# Side-chain swaps in a nanobody against a DUF1905 protein

The target was a DUF1905 domain-containing protein from Saccharomonospora.

Target sequence: MITEFDARLWVWDPERRDSWMFATLPEDLAEDIRALAGPRRGFGSSRVRVGIGATRWSTSVFPDRTRGYLLPVKRAVRRAEGLRPGDVATVSLELLEL

Starting nanobody, numbered sequentially rather than by an antibody scheme: QVQLVESGGGSVQAGGSLRLSCAASGSVSSMDDMGWYRQAPGKQRELVAAIYSEGFTNYADFVKGRFTISRDNAKNTVYLQMNSLKPEDTAVYYCKAARVSGRNAALTYDYWGQGTQVTVSS

In silico complex, binder last:
Amino acid sequence: MITEFDARLWVWDPERRDSWMFATLPEDLAEDIRALAGPRRGFGSSRVRVGIGATRWSTSVFPDRTRGYLLPVKRAVRRAEGLRPGDVATVSLELLEL
Amino acid sequence: QVQLVESGGGSVQAGGSLRLSCAASGSVSSMDDMGWYRQAPGKQRELVAAIYSEGFTNYADFVKGRFTISRDNAKNTVYLQMNSLKPEDTAVYYCKAARVSGRNAALTYDYWGQGTQVTVSS
């Protein structure tokens, strides 16, 4: 199952040059991920295949106490797609656990 | 069988530093995610820091930039550099590692260390 959504990109710590960039998953998708994970183990990450623009890659989404689930956007993807903090990207996301 | 062995704990004065290490050994070649929890007397165990296989790090709010988590994948080892230590950081620190099994990540196995005492005096 592949879900598409628009997400505003943001940085974890804007005062650090090496800070991670994230897209926050829509809340209904975050609920679906939690429901499909079953009993909670590990640190709560889930494996996904992701697309933004022409770039496709595999990574994990991570739980956050406040925001639900976070998709990290690697530096290589940022460069390839010209992404900056505050941009809105169309994200395609497939849960690999299904 | 996987074992987690913590080291680097001890006593230090407030403002001091300690570096914790946790090595995973056994029949598995690597861990996906690793991290540290702590438990002070009379309190619940709480997450301190996690480092994911992708390299993302997450810290509890009380860390406030004082601690840095890192890992050496070749050694299956996670580290916690603790700077500017406060008496409130006194606790037993536990290493946790998670291995995600299989082709679709359907199984996650958790491993815990036995803990190492950190004591910070005023």
């Amino acid at each position: 199952m592949i879900t598409e959504f628009d997400a505003r990109l943001w940085v974890w710590d804007p005062e650090r040059r090496d800070s991670w960039m994230f897209a926050t998953l829509p809340e209904d998708l975050a609920e679906d991920i939690r429901a499909l994970a079953g009993p909670r183990r590990g640190f709560g990450s889930s494996r996904v295949r992701v697309g933004i623009g022409a770039t496709r890659w595999s990574t994990s989404v991570f739980p956050d106490r406040t925001r639900g689930y976070l998709l990290p956007v690697k530096r290589a993807v940022r460069r390839a797609e010209g992404l900056r903090p505050g941009d809105v990207a169309t994200v395609s996301l497939e849960l690999l656990e299904l | 069988q996987v074992q987690l062995v913590e080291s680097g704990g001890g006593s230090v004065q407030a403002g001091g530093s300690l570096r914790l290490s946790c090595a995973a050994s056994g029949s598995v070649s690597s861990m996906d995610d690793m991290g540290w929890y702590r438990q002070a007397p009379g309190k619940q165990r709480e997450l301190v820091a996690a480092i994911y296989s992708e390299g993302f790090t997450n810290y509890a709010d009380f860390v406030k930039g004082r601690f840095t988590i890192s890992r050496d994948n070749a050694k299956n080892t996670v580290y916690l550099q603790m700077n500017s230590l406060k008496p409130e950081d006194t606790a037993v620190y536990y290493c946790k590692a998670a291995r995600v099994s299989g082709r679709n990540a359907a199984l996650t196995y958790d491993y815990w260390g036995q803990g190492t005492q950190v004591t910070v005096s005023s």

All structures and effects on binding were computed with a model, and none was measured.

1. The first variant changed the binder's aspartate 33 to valine and threonine 108 to arginine. Asp33 had rested against target Phe43 and hydrogen-bonded to target Ser45, while Thr108 had touched target Arg41. The variant was a poorer predicted binder, so the starting design remained the template for further swaps. No reliable pose emerged, but a lost hydrogen bond or repulsion between arginines could have contributed.

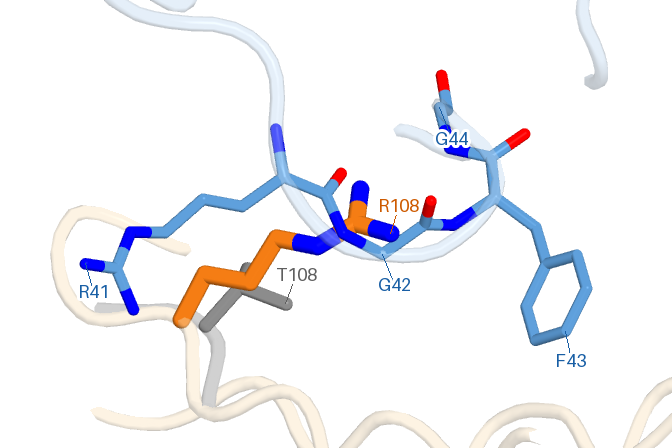
Threonine 108 to arginine near target Arg41 and Phe43, with the old side chain gray, the new one orange and target residues blue. In every panel, a dashed line is a polar contact in that particular model; some don't hold up in repeat predictions, and the text doesn't count them.

2. Next came phenylalanine 56 to tyrosine and alanine 98 to serine. Phe56, in the CDR2 loop, had sat among target Trp12, Trp20, Phe22 and Phe62, and Ala98, in CDR3, against target Phe43. The pair was predicted to diminish binding, and the pose was uncertain. Each swap added a hydroxyl beside aromatic rings, perhaps without a hydrogen-bonding partner.

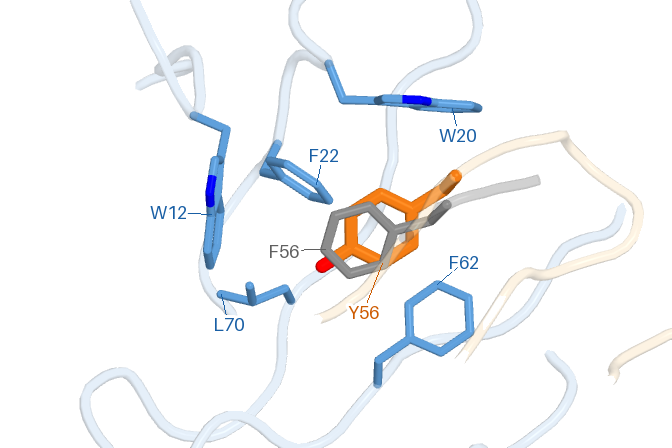
Phenylalanine 56 to tyrosine among target Trp12, Trp20, Phe22 and Phe62.

3. Alanine 50 to phenylalanine and alanine 98 to valine altered two residues that had both touched target Phe43. A poorer predicted binder resulted, which the model could not place reliably. One or both larger side chains may have crowded the target's ring.

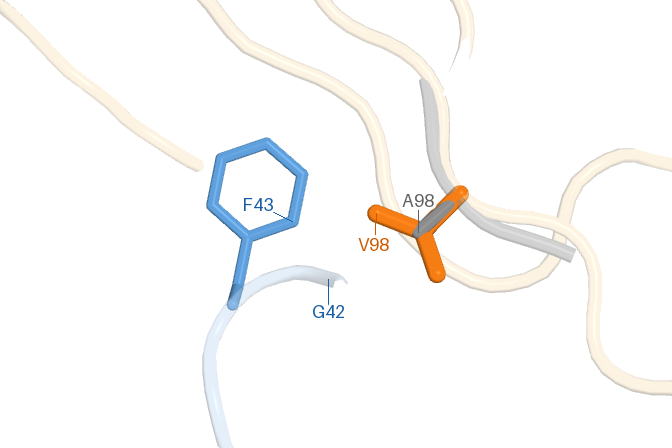
Alanine 98 to valine beside target Gly42 and Phe43.

4. This variant combined glycine 35 to aspartate with asparagine 104 to glycine. Gly35 had only grazed target Phe43, as Asn104 had target Leu96 and Glu97. The swaps were predicted to diminish binding and left no dependable pose. Such faint contacts did little to explain the result.

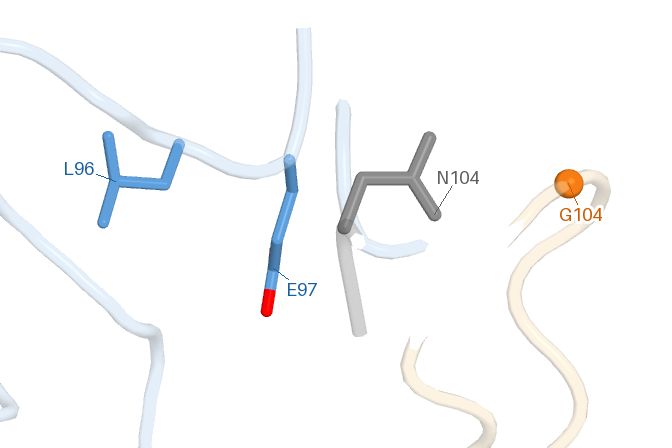
Asparagine 104 to glycine near target Leu96 and Glu97.

5. Within CDR2, the swaps were tyrosine 52 to asparagine and asparagine 58 to aspartate. Tyr52 had lain against target Phe43, Ser45 and Phe62, while Asn58 had brushed target Pro63. This was a poorer predicted binder, with an unsettled pose. Removing a ring that bridged two target phenylalanines was a plausible cost, though the added charge could also have mattered.

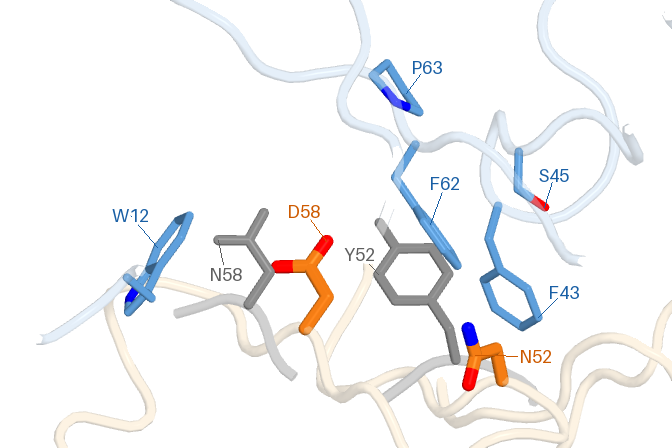
Tyrosine 52 to asparagine and asparagine 58 to aspartate, with target Phe43, Ser45, Phe62 and Pro63.

6. Glutamate 54 to phenylalanine was paired with threonine 108 to isoleucine. Glu54 had formed a salt bridge with target Arg47, hydrogen-bonded to target Ser60 and touched target Phe62; Thr108 had met target Arg41. The variant was a better predicted binder and became the template. In a shifted pose, Phe54 nestled against target Trp20, Phe62 and Pro72, with a backbone hydrogen bond to that tryptophan. Ile108 and the backbone of Ala105 engaged target Arg47, and Ala106 reached target Leu96. The new nonpolar contacts probably outweighed the losses, which included the glutamate's bonds, the binder's hold on target Ser45 and Phe56's contact with target Trp20.

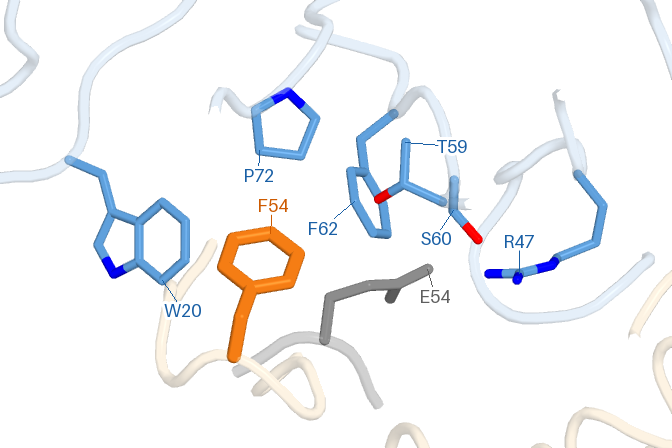
Glutamate 54 to phenylalanine, with target Trp20, Arg47, Ser60, Phe62 and Pro72.

7. The new template received phenylalanine 56 to tyrosine and valine 100 to isoleucine. Phe56 had been touching target Trp12 and Phe22, and Val100 target Arg47. Predicted binding was about the same, and neither swap was kept. Those contacts persisted, and Tyr56 also reached target Leu70 and hydrogen-bonded to target Asp64. That bond may only have repaid the cost of stripping water from the polar groups.

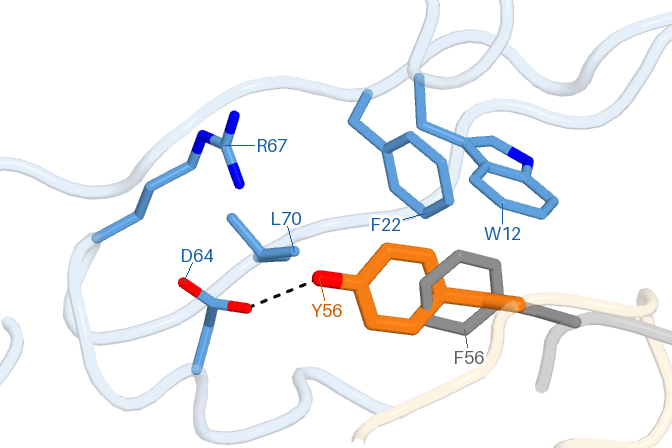
Phenylalanine 56 to tyrosine beside target Trp12, Phe22, Asp64 and Leu70.

8. Methionine 31 to isoleucine accompanied phenylalanine 54 to glutamate. Met31 had made no lasting contact, whereas Phe54 had lain against target Trp20, Phe62 and Pro72. Together they were predicted to diminish binding. Ile31 likewise found no steady partner, but the pose shifted: Glu54 recovered its bonds to target Arg47 and Ser60, and CDR3 lost its recent gains at target Arg47 and Leu96. This reversal suggested that position 54 steered the pose.

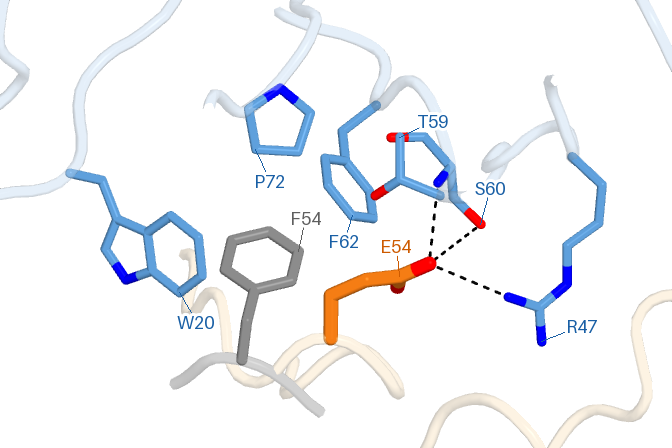
Phenylalanine 54 to glutamate, with target Trp20, Arg47, Ser60 and Phe62.

9. Phenylalanine 56 to tyrosine was tried with threonine 57 to proline. Phe56 had contacted target Trp12 and Phe22, and Thr57 had lacked a consistent partner. A far better predicted binder resulted, and it became the template. Tyr56 again added target Asp64 and Leu70, and Pro57 leaned on target Trp12. Binder Tyr52 and Asn58 gained hydrogen bonds to the backbone of target Pro63 and Arg65, respectively, though Phe54 lost its bond to target Trp20. Comparison with variant 7 suggested that proline, alone or with the tyrosine, helped by holding the loop in a suitable shape.

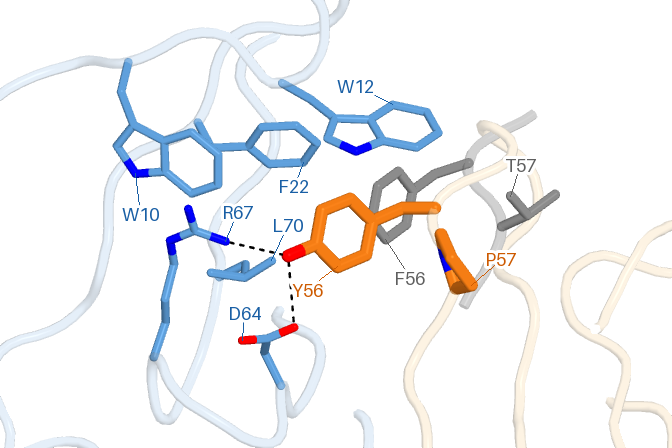
Phenylalanine 56 to tyrosine and threonine 57 to proline, with target Trp12, Phe22, Asp64 and Leu70.

10. The next swaps were aspartate 33 to asparagine and tyrosine 56 to tryptophan. Asp33 had touched target Phe43; Tyr56 had bonded to target Asp64 amid target Trp12, Phe22 and Leu70. They were predicted to diminish binding sharply, and no trustworthy pose remained. Tryptophan is bulkier and lacks the hydroxyl, so it may have fitted badly, but its effect was not isolated.

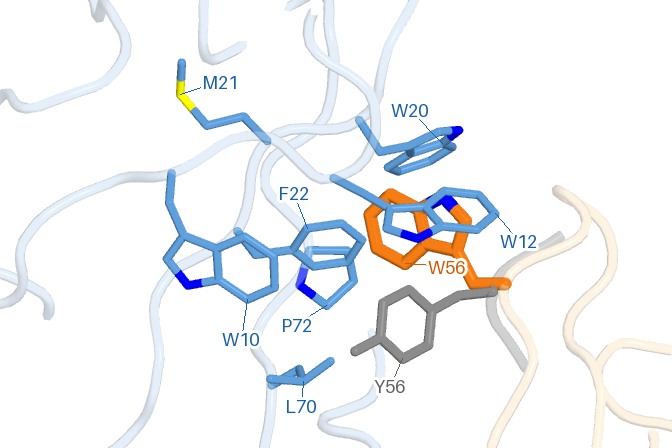
Tyrosine 56 to tryptophan among target Trp12, Trp20, Phe22 and Leu70.

11. Methionine 34 to isoleucine came with asparagine 58 to glutamine. Met34 had scarcely reached target Phe43, while Asn58 had touched target Asp64 and bonded to the backbone of target Pro63 and Arg65. The variant was a much poorer predicted binder and could not be placed with confidence. Glutamine's extra length may have misaligned those bonds, or isoleucine may have disturbed CDR1.

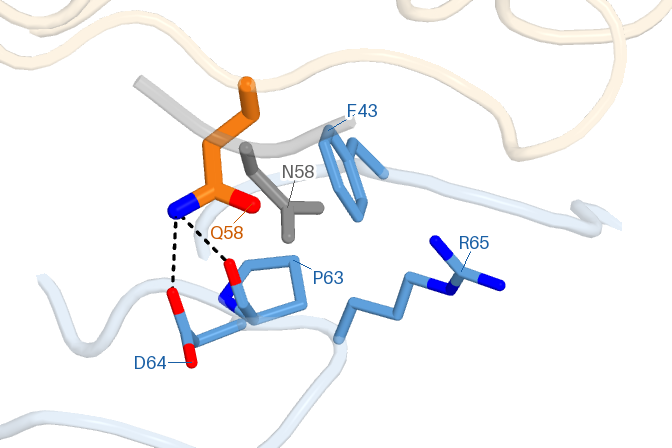
Asparagine 58 to glutamine beside target Pro63, Asp64 and Arg65.

12. This variant carried phenylalanine 54 to isoleucine and lysine 96 to arginine. Phe54 had covered target Trp20, Phe22, Phe62 and Pro72; Lys96 had touched target Phe43 and bonded to the backbone of target Gly42. Predicted binding hardly moved, and the template stayed. Both replacements kept those contacts, although elsewhere a bond to target Ser45 returned and some contacts with target Arg41 and Arg47 disappeared. Position 54 apparently needed nonpolar bulk more than a ring.

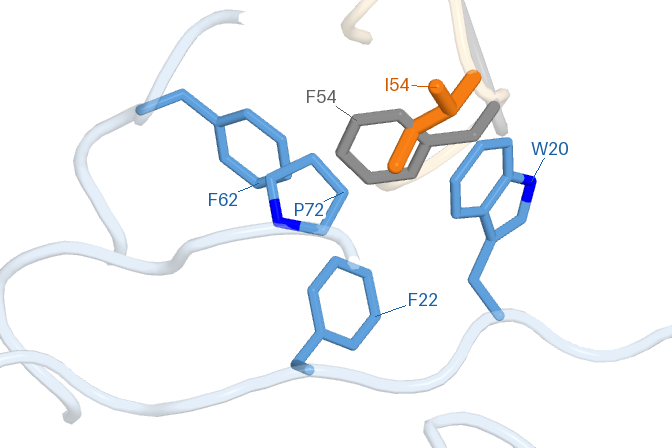
Phenylalanine 54 to isoleucine against target Trp20, Phe22, Phe62 and Pro72.

13. Alanine 50 to lysine was combined with alanine 97 to threonine. Ala50 had sat against target Phe43, which Ala97 had only skimmed. The outcome was a far poorer predicted binder with no clear pose. A long, charged side chain probably suited the space beside that ring badly, though the threonine could have contributed.

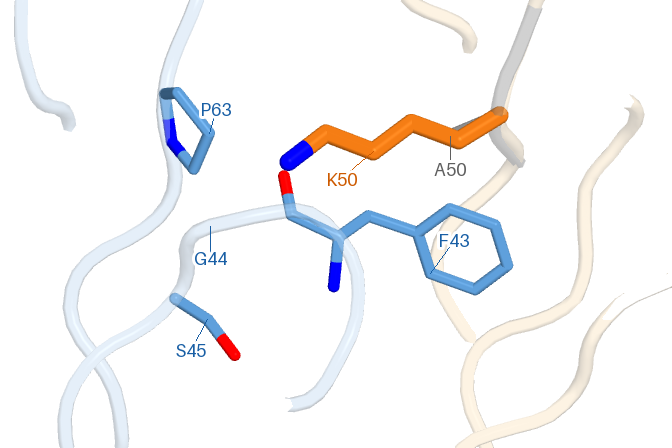
Alanine 50 to lysine near target Phe43, Ser45 and Pro63.

14. Alanine 50 to leucine and phenylalanine 54 to methionine followed. Ala50 had adjoined target Phe43, and Phe54 the patch around target Trp20 and Phe62. These swaps were predicted to diminish binding greatly, leaving the pose unresolved. Since position 54 had accepted isoleucine and every variant enlarging Ala50 had fared badly, crowding at position 50 seemed the likelier cause.

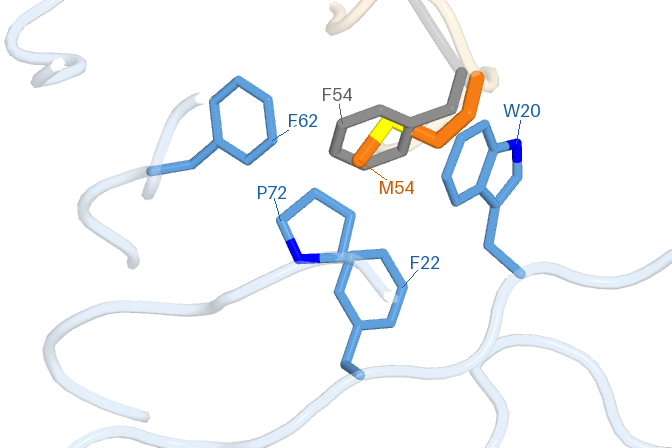
Phenylalanine 54 to methionine with target Trp20, Phe22, Phe62 and Pro72.

15. Phenylalanine 54 to aspartate was joined by valine 100 to isoleucine. Phe54 had occupied the same nonpolar patch, and Val100 had rested on target Arg47. This variant was a much poorer predicted binder, lacking a reliable pose. Ile100 had appeared harmless in variant 7, so suspicion fell on placing a short, charged side chain against the target's rings.

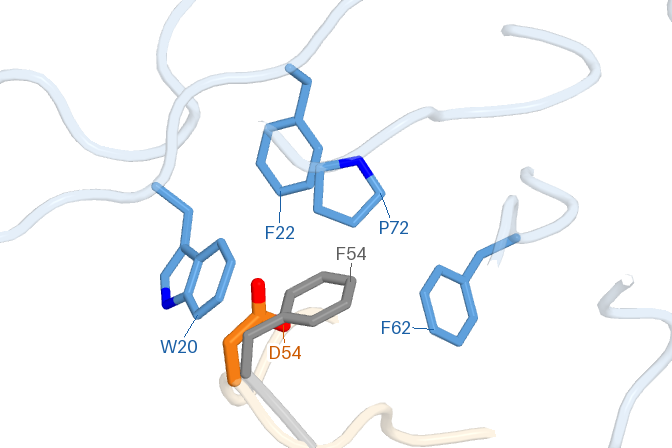
Phenylalanine 54 to aspartate with target Trp20, Phe22, Phe62 and Pro72.

16. Within CDR3, the swaps were alanine 98 to aspartate and alanine 105 to proline. Ala98 had only lightly touched target Gly42 and Phe43 in this template, and Ala105's backbone had bonded to target Arg47. The pair was predicted to boost binding and was carried forward. Asp98 settled against target Gly42, Pro105 kept the backbone bond, and Ala106 gained contact with target Leu98. Closer packing or a stiffer loop could have explained the gain, and neither swap could be credited alone.

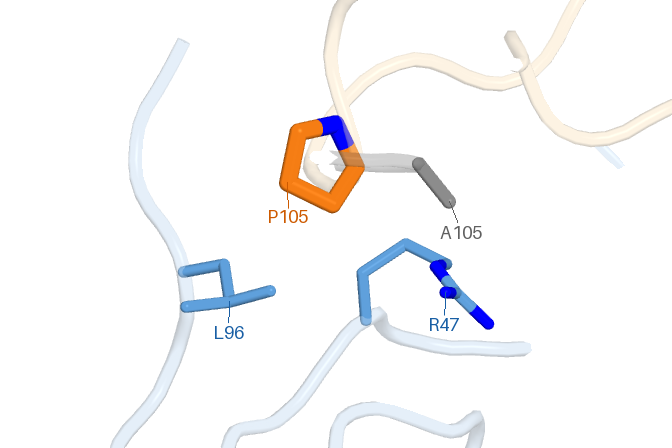
Alanine 105 to proline beside target Arg47 and Leu96.

17. Methionine 34 to proline was paired with proline 57 to lysine. Met34 had grazed target Phe43, and Pro57 had leaned on target Trp12. Binding was predicted to diminish steeply, and the model found no convincing pose. Removing proline may have loosened CDR2 and its contact with the tryptophan, while introducing one may have distorted CDR1.

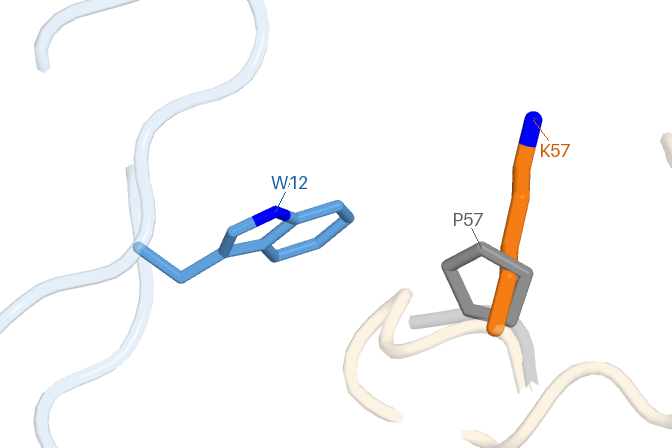
Proline 57 to lysine beside target Trp12.

The best design was variant 16, a far better predicted binder than the start, with a confidently modelled interface. It carried the new residues Phe54, Tyr56, Pro57, Asp98, Pro105 and Ile108.

Final sequence: QVQLVESGGGSVQAGGSLRLSCAASGSVSSMDDMGWYRQAPGKQRELVAAIYSFGYPNYADFVKGRFTISRDNAKNTVYLQMNSLKPEDTAVYYCKADRVSGRNPALIYDYWGQGTQVTVSS

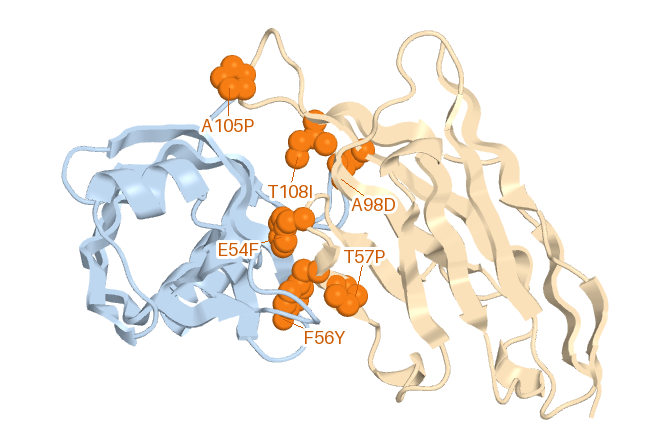
The final complex, with the target pale blue, the binder pale orange and side chains that differ from the start as orange spheres.

The predictions favored a binder that cradled target Phe43 with Asp33, Tyr37, Leu47, a small Ala50 and a long, basic residue at 96. In CDR2, they favored phenylalanine or isoleucine at 54 against target Trp20, Phe22, Phe62 and Pro72, and tyrosine at 56 with proline at 57 to engage target Asp64 and Trp12. Binder Tyr52 and Asn58 supplied hydrogen bonds to the target's backbone, and Asp61 a salt bridge to target Arg65.

In CDR3, the favored design set nonpolar Val100 and Ile108 against target Arg47, Ala106 and Leu107 against target Leu98, and Asp110 against target Arg41 and Gly42, with Asp98 and Pro105 favored as a pair. The predictions argued against bulk at binder position 50 and an acidic residue at 54. More tentatively, because swaps always came in pairs, they also argued against tryptophan at 56 and against replacing the binder's Asp33, Met34, Tyr52, Pro57 or Asn58.